Client: Which surface does my binder cover? The target is an ESX-1 secretion-associated protein from Pseudonocardiaceae, possibly just one domain.

Target: MESDPHVGLARIADVTPRTSAELVSALTRLARMADEWSDVVRGLQEPTRRLVGSAAAASVSMAARRAEEAFLELEMTLGDAQAARRSLPLATPKGEDRRPVV

Starting minibinder: MSKREEAIRLIEENLELLEEVIEKLERRVRRNGEGHAELAEIRHIREFMERVLKHVRKNGEINLDQAIKYAKNVKRYARRILAE

Backbone model:
């Protein structure tokens, strides 16, 4: 009997990323799972209100917010990690024009 | 005009709104000892939104559509509390 539908998440924790690409992939998968989960939960809010009651629907709404927050948290973590890598000093040769004229 | 600027404005608006909600809920708790859980939820949301705002202001990478979506959901929730 499966007690946690997200057993796959524990597997990500067991397989340590060895490269930044693997880390980005893992974090992207986690963010996608959280976003998909939140959409499912949000879709249950109105049926819950109709079939159970307003207090239960409020709990469902709160759960959807937590999933949205999880998604955003993972994205902020990924963005900070990528920004930290770009902040390293570089002696970069002047290349092609990198700012397109709009 | 930019999506990033739109997100910043919406989050800033939400943070002002959440302060009003917190004050209302604190008065409710003082008056009749009810609403501690909802007050805790709103305080959590404010803390989270402050982190998002800091990240967006420093030009941090984030899915701006999802940040705006979250902020709109928060705004709707906050307005409902204020209307009570």
């Amino acid at each position: 009997m499966e007690s946690d539908p997200h057993v796959g998440l524990a597997r990500i924790a067991d397989v340590t990323p060895r490269t930044s690409a693997e880390l980005v992939s893992a974090l992207t998968r986690l963010a996608r799972m959280a976003d998909e989960w939140s959409d499912v939960v949000r879709g249950l809010q109105e049926p819950t209100r109709r079939l159970v009651g307003s207090a239960a629907a409020a709990s469902v709404s709160m759960a959807a917010r937590r999933a949205e927050e999880a998604f955003l948290e993972l994205e902020m973590t990924l963005g900070d990690a990528q920004a930290a890598r770009r902040s390293l000093p570089l002696a970069t040769p002047k290349g092609e024009d990198r700012r397109p004229v709009v | 005009m930019s999506k990033r600027e739109e997100a910043i404005r919406l989050i800033e608006e939400n943070l002002e709104l959440l302060e009003e909600v917190i004050e209302k809920l604190e008065r409710r708790v003082r008056r009749n000892g009810e609403g501690h859980a909802e007050l805790a939820e709103i305080r959590h949301i404010r803390e989270f939104m402050e982190r998002v705002l800091k990240h967006v202001r420093k030009n941090g990478e984030i899915n701006l559509d999802q940040a705006i979506k979250y902020a709109k959901n928060v705004k709707r929730y906050a307005r409902r509390i204020l209307a009570e």

Consultant: A helical face where the target's Phe71, Leu72 and Met76 lie among acidic residues and arginines. Every structure and binding verdict here comes from computation rather than experiment.

Client: Binder Phe48, Val52 and Ile62 share target Met76, and Tyr77 touches target Arg65. Would Phe48Leu/Val52His/Ile62Met/Tyr77Leu be preferred over the start?

Consultant: No, predicted binding is far worse. Leu48 reaches only target Glu69, and all three replacements around Met76 leave it, suggesting lost hydrophobic packing.

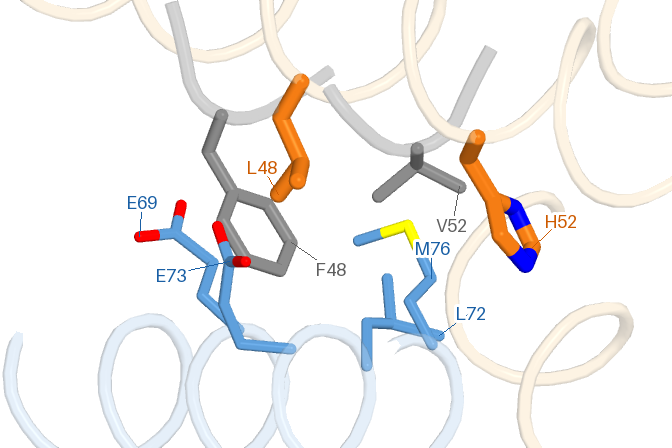
Phe48Leu/Val52His (old side chains gray, new orange) near target Leu72 and Met76 (blue). Throughout, dashed lines are the polar contacts of just the one model drawn; the text counts only contacts that most of the models share.

Client: Binder His55 touches target Met76 and hydrogen-bonds to Asp80. How does His55Arg fare?

Consultant: Worse, in the prediction. Arginine forms a salt bridge with Asp80, but binder Lys58 loses its own, and Val52 leaves Met76, possibly outweighing the gain.

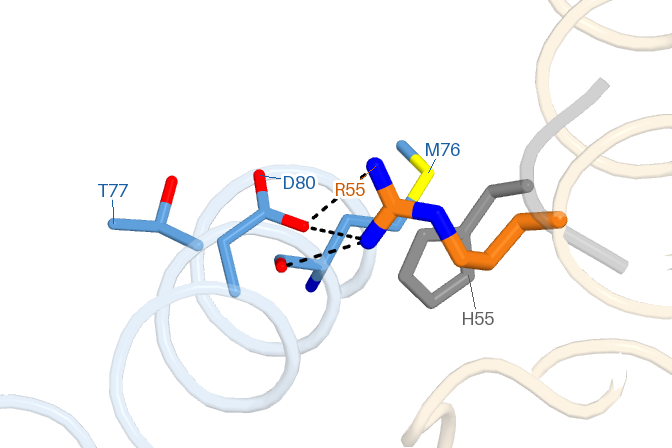
His55Arg beside target Met76 and Asp80.

Client: Binder Glu41 pairs with target Arg65 and Arg66, while Ile62 and Tyr70 touch Leu72, and Gln66 touches Phe71. Does Glu41Leu/Ile62Met/Gln66Ala/Tyr70Arg hold more tightly?

Consultant: Seemingly not; its predicted grip loosens greatly. No reliable bound arrangement emerges, so the cause is unclear.

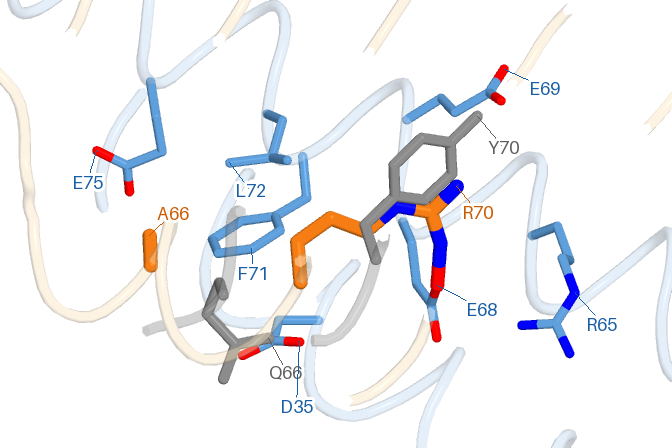
Tyr70Arg/Gln66Ala near target Glu69, Phe71 and Leu72.

Client: Binder His55 and Lys58 engage target Asp80, Gln66 touches Phe71, and Val74 has no partner. Does His55Arg/Lys58Phe/Gln66Phe/Val74Ile make binding less effective?

Consultant: Yes, as modelled. Phe66 spreads across target Phe71 and Leu72, and Ile74 reaches Arg65, but the losses seen with His55Arg alone recur, perhaps explaining the drop.

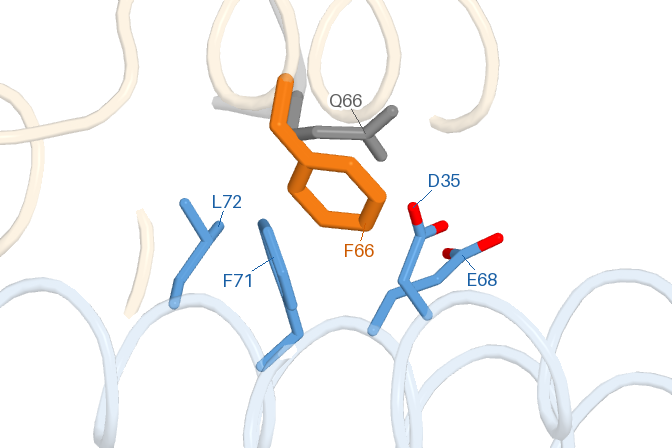
Gln66Phe beside target Phe71 and Leu72.

Client: Would His55Phe, replacing the histidine against target Met76 and Asp80, be preferred?

Consultant: No; neither is predicted to bind better. Phenylalanine keeps the Met76 packing, so the hydrogen bond looks dispensable.

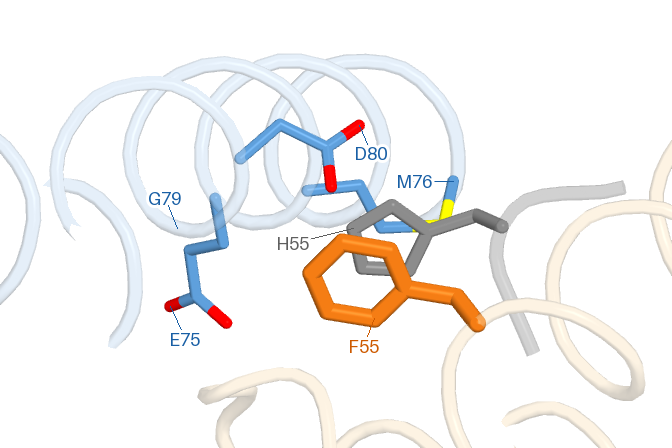
His55Phe near target Met76 and Asp80.

Client: Binder Phe48 and His55 touch target Met76; Glu61 and Lys69 pair with target Arg86 and Asp39. How does Phe48Asn/His55Arg/Glu61Thr/Lys69Val fare?

Consultant: Far worse computationally, with no trustworthy placement. Losing an aromatic ring and charge pairs together may be too much.

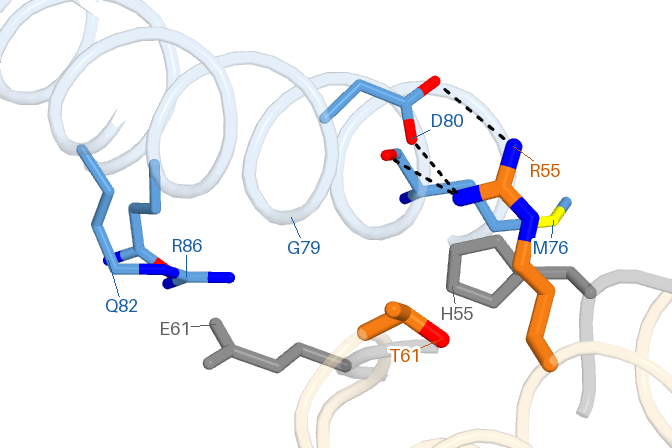
Glu61Thr/His55Arg near target Asp80 and Arg86.

Client: Binder Phe48 spans target Glu69, Leu72, Glu73 and Met76. Does Phe48Lys hold more tightly?

Consultant: Seemingly not; the modelled grip loosens. Lysine pairs with Glu73 but abandons Leu72 and Met76. A salt bridge apparently cannot replace that nonpolar coverage.

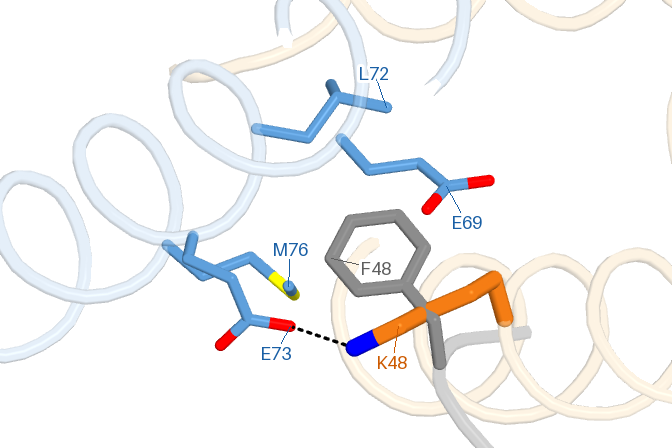
Phe48Lys near target Leu72, Glu73 and Met76.

Client: Binder His44 hydrogen-bonds to target Arg66 and Glu69, Ile45 grazes both, Phe48 covers Met76, and Tyr77 touches Arg65. Does His44Arg/Ile45Arg/Phe48Trp/Tyr77Asp make binding less effective?

Consultant: Yes, by prediction. Both arginines pair with target Glu69, and Asp77 with Arg65. However, Arg44 nears the like-charged Arg66 and Trp48 misses Met76, either of which could hurt.

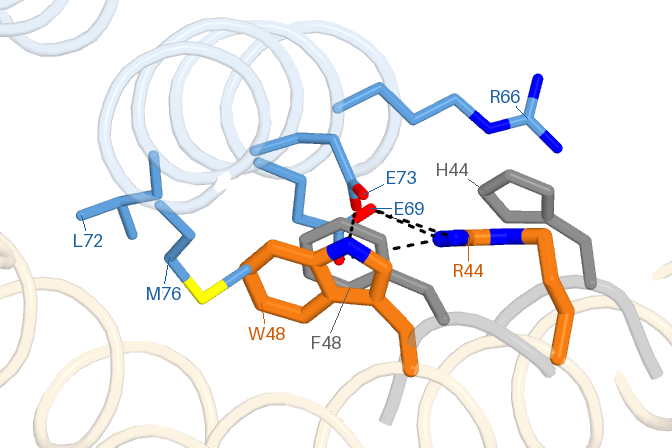
Phe48Trp/His44Arg near target Arg66, Glu69 and Met76.

Client: Binder Gln66 rests against target Phe71. Would Gln66Gly be preferred?

Consultant: Yes, it is predicted to bind better and becomes the best design so far. Glycine only brushes target Phe71 and Leu72, while binder Asn63 gains packing against Glu75. Removing the side chain may let the neighboring loop settle.

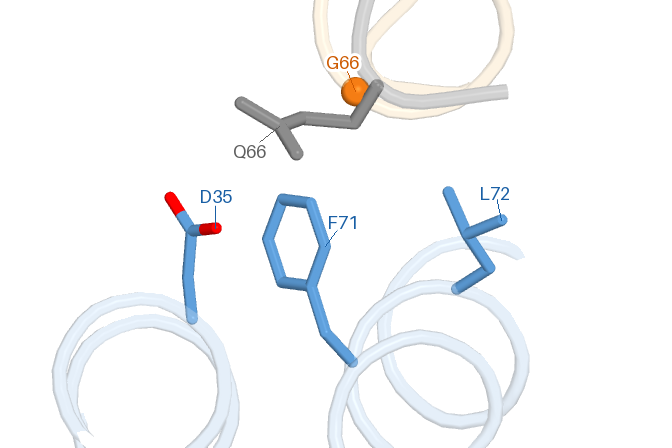
Gln66Gly near target Phe71 and Leu72.

Client: Binder Glu41 and His44 engage target Arg66; Phe48 and Ile62 cover Leu72 and Met76. How does Glu41Arg/His44Gln/Phe48Gln/Ile62Leu fare against the Gly66 design?

Consultant: Far worse, as computed. Arg41 pairs with target Glu69 but sits near Arg66, Gln44 loses contact, Gln48 leaves Met76, and Leu62 leaves Leu72. Repulsion and poorer packing may both contribute.

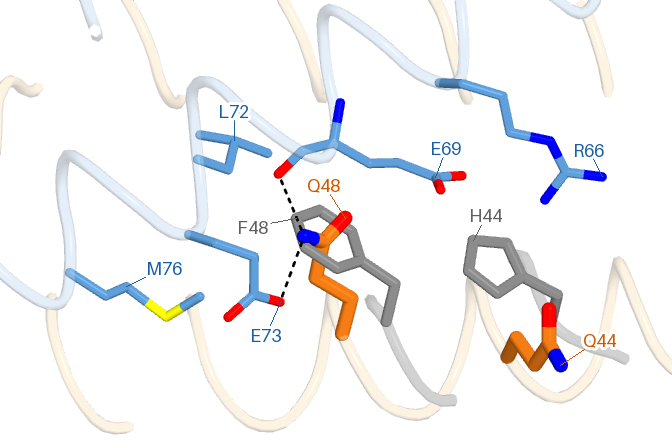
Phe48Gln/His44Gln near target Arg66, Glu69 and Met76.

Client: Binder Ala37 makes no lasting target contact. Does Ala37Met hold more tightly?

Consultant: Seemingly not; the predicted grip stays similar. Methionine finds no partner either.

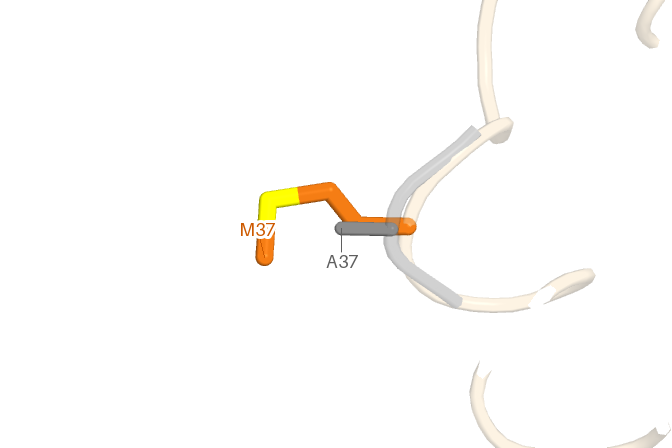
Ala37Met, with no target residue nearby.

Client: Binder Glu41 pairs with target Arg65 and Arg66; Phe48, Val52 and Ile62 surround Met76. Does Glu41Gln/Phe48Leu/Val52Ile/Ile62Leu make binding less effective?

Consultant: Yes, much less, in the prediction. Neutral Gln41 loses both salt bridges, and neither leucine reaches target Leu72. Shape seems to matter alongside hydrophobicity.

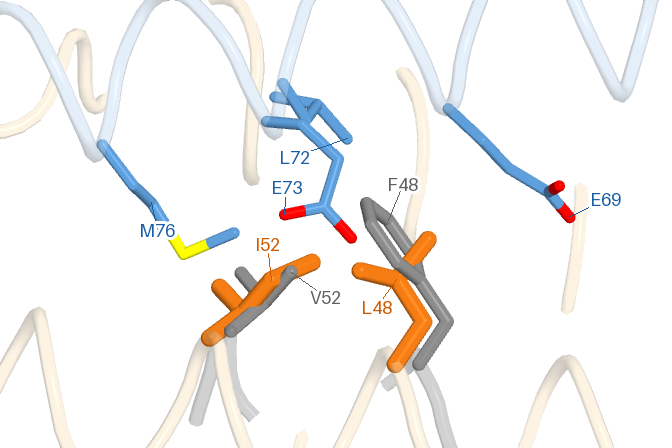
Phe48Leu/Val52Ile near target Leu72 and Met76.

Client: Binder Glu6 has no partner, His55 touches target Met76, Asn63 meets Phe71 and Glu75, and Asn73 meets Arg42 and Glu68. Would Glu6Arg/His55Arg/Asn63Ser/Asn73His be preferred?

Consultant: Yes, predicted binding improves, making this the best design so far. His73 hydrogen-bonds to and packs against target Arg42 and Glu68, Arg55 pairs with Asp80, Ser63 keeps its packing, and Arg6 makes no contact. Credit cannot be divided, and His55Arg alone was unfavorable earlier.

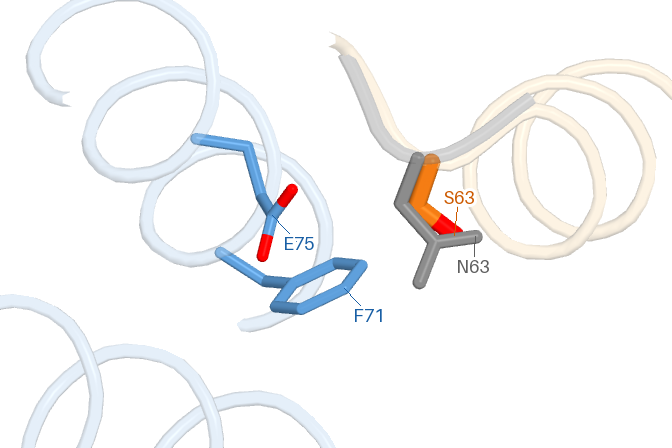
Asn63Ser beside target Phe71 and Glu75.

Client: In that design, Glu41 and Tyr70 engage target Arg65, Lys69 pairs with Asp35 and Asp39, and His73 meets Arg42 and Glu68. How does Glu41Gln/Lys69Ala/Tyr70Ser/His73Leu fare?

Consultant: Far worse, as modelled. The binder docks differently, with Gln41 now at target Glu75. Those polar contacts probably helped orient it.

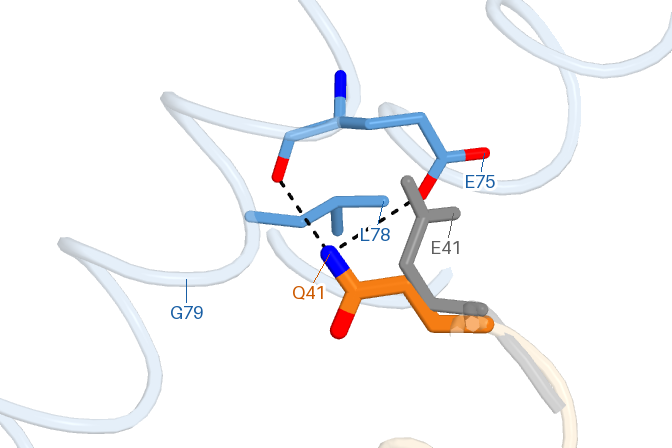
Glu41Gln near target Glu75 and Leu78, with the old binder laid onto the new pose.

Client: Binder His73 hydrogen-bonds to target Arg42 and Glu68. Does His73Trp hold more tightly?

Consultant: Seemingly not; the predicted grip loosens sharply. Tryptophan loses both partners and lies against target Arg65. This spot appears to suit a compact polar side chain.

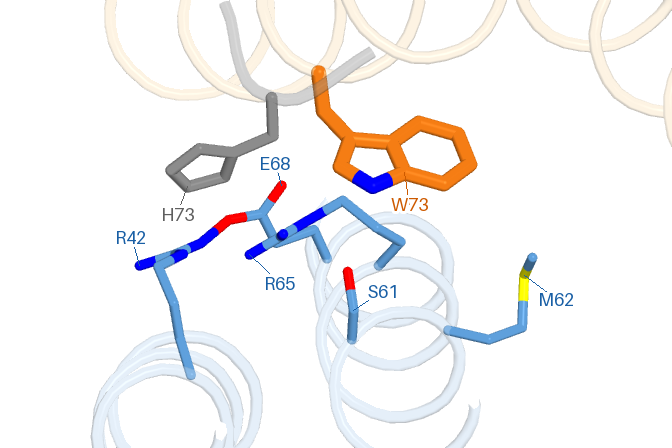
His73Trp near target Arg42, Arg65 and Glu68.

Client: Binder Arg51 pairs with target Glu73, and Lys69 with Asp35 and Asp39; Glu61 grazes Gly79, and Arg76 nears Arg42. Does Arg51Leu/Glu61Asp/Lys69Asn/Arg76Leu make binding less effective?

Consultant: Yes, far less, computationally. Leu51 touches target Met76, Asp61 touches Gly79, and a like-charge pairing disappears, but the lost salt bridges probably count for more.

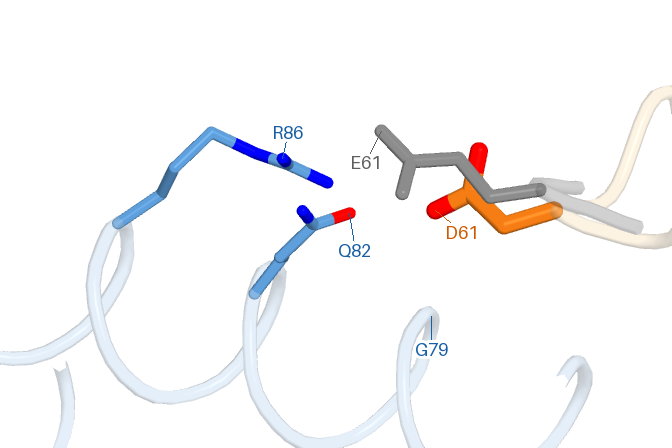
Glu61Asp near target Gly79 and Arg86.

Client: Binder His44 packs against and hydrogen-bonds to target Glu69. Would His44Glu be preferred?

Consultant: No, the best design so far is predicted to bind better. Glutamate loses contact, plausibly repelled by Glu69, and binder Glu41 loses its bridge to target Arg66.

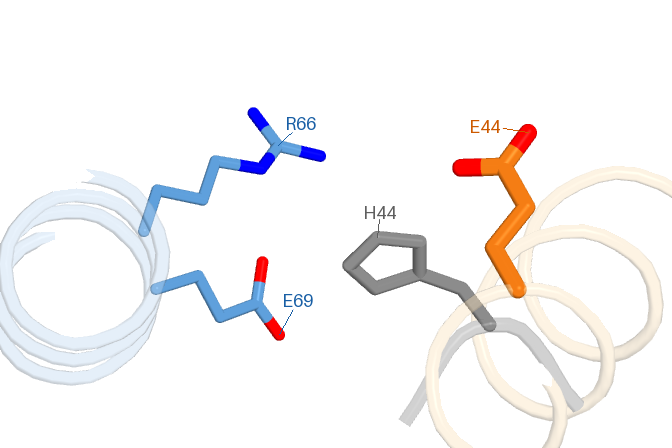
His44Glu near target Arg66 and Glu69.

Client: Binder Lys58 now lacks a steady partner. How does Lys58Ala fare?

Consultant: About equally, by prediction. Alanine makes no contact either, and Arg55 already serves target Asp80.

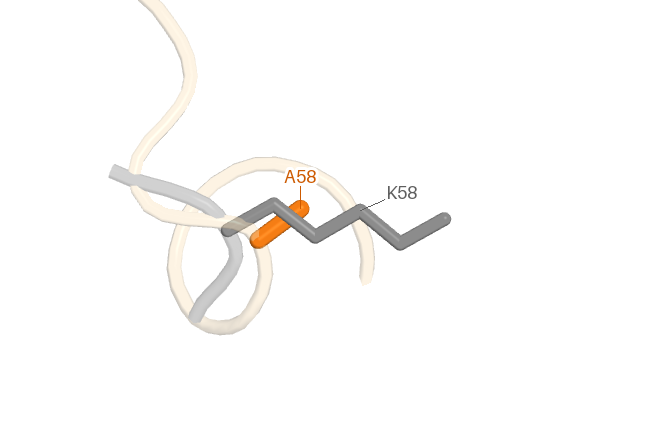
Lys58Ala, with no target residue nearby.

Client: Binder Leu18, in the first helix, lies off the interface. Does Leu18Ala hold more tightly?

Consultant: Seemingly not; the modelled grip stays similar, and alanine is also out of contact.

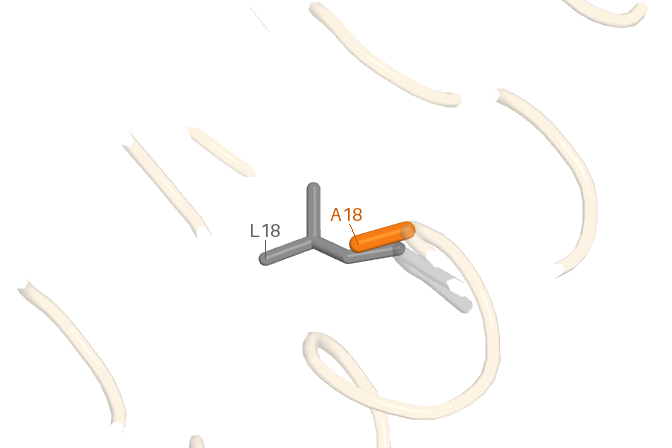
Leu18Ala, with no target residue nearby.

Client: Which design is best overall, and what does this target want?

Consultant: The one carrying Glu6Arg/His55Arg/Asn63Ser/Gln66Gly/Asn73His, with a confidently modelled interface and better predicted binding than the start.

Final sequence: MSKRERAIRLIEENLELLEEVIEKLERRVRRNGEGHAELAEIRHIREFMERVLKRVRKNGEISLDGAIKYAKHVKRYARRILAE

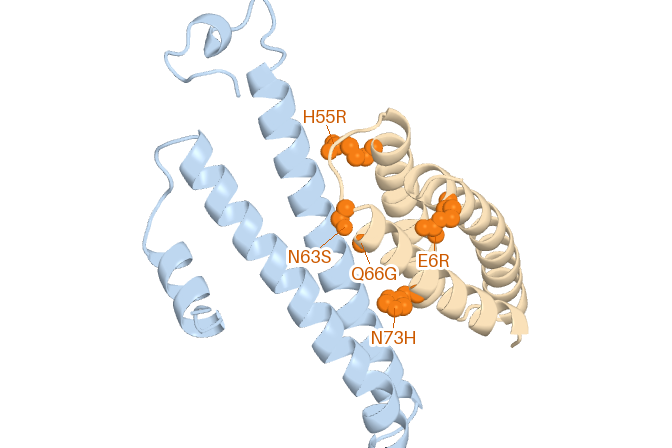
The final complex, target pale blue and binder pale orange, with changed side chains as orange spheres.

Consultant: The predictions favor a nonpolar center, with binder Phe48, Ile62 and Tyr70 over target Leu72, the first two also covering Met76. Around it they favor matched charges: binder Glu41 with target Arg65 and Arg66, Arg51 with Glu73, and Lys69 with Asp35 and Asp39, although these binder residues were only changed in groups. Single mutations support phenylalanine at binder position 48, glycine at 66, and histidines at 44 and 73 for hydrogen bonding. Arginine at 55 appears to depend on context. Avoid lysine at 48, an acid at 44, a bulky ring at 73, and trading central packing for extra salt bridges.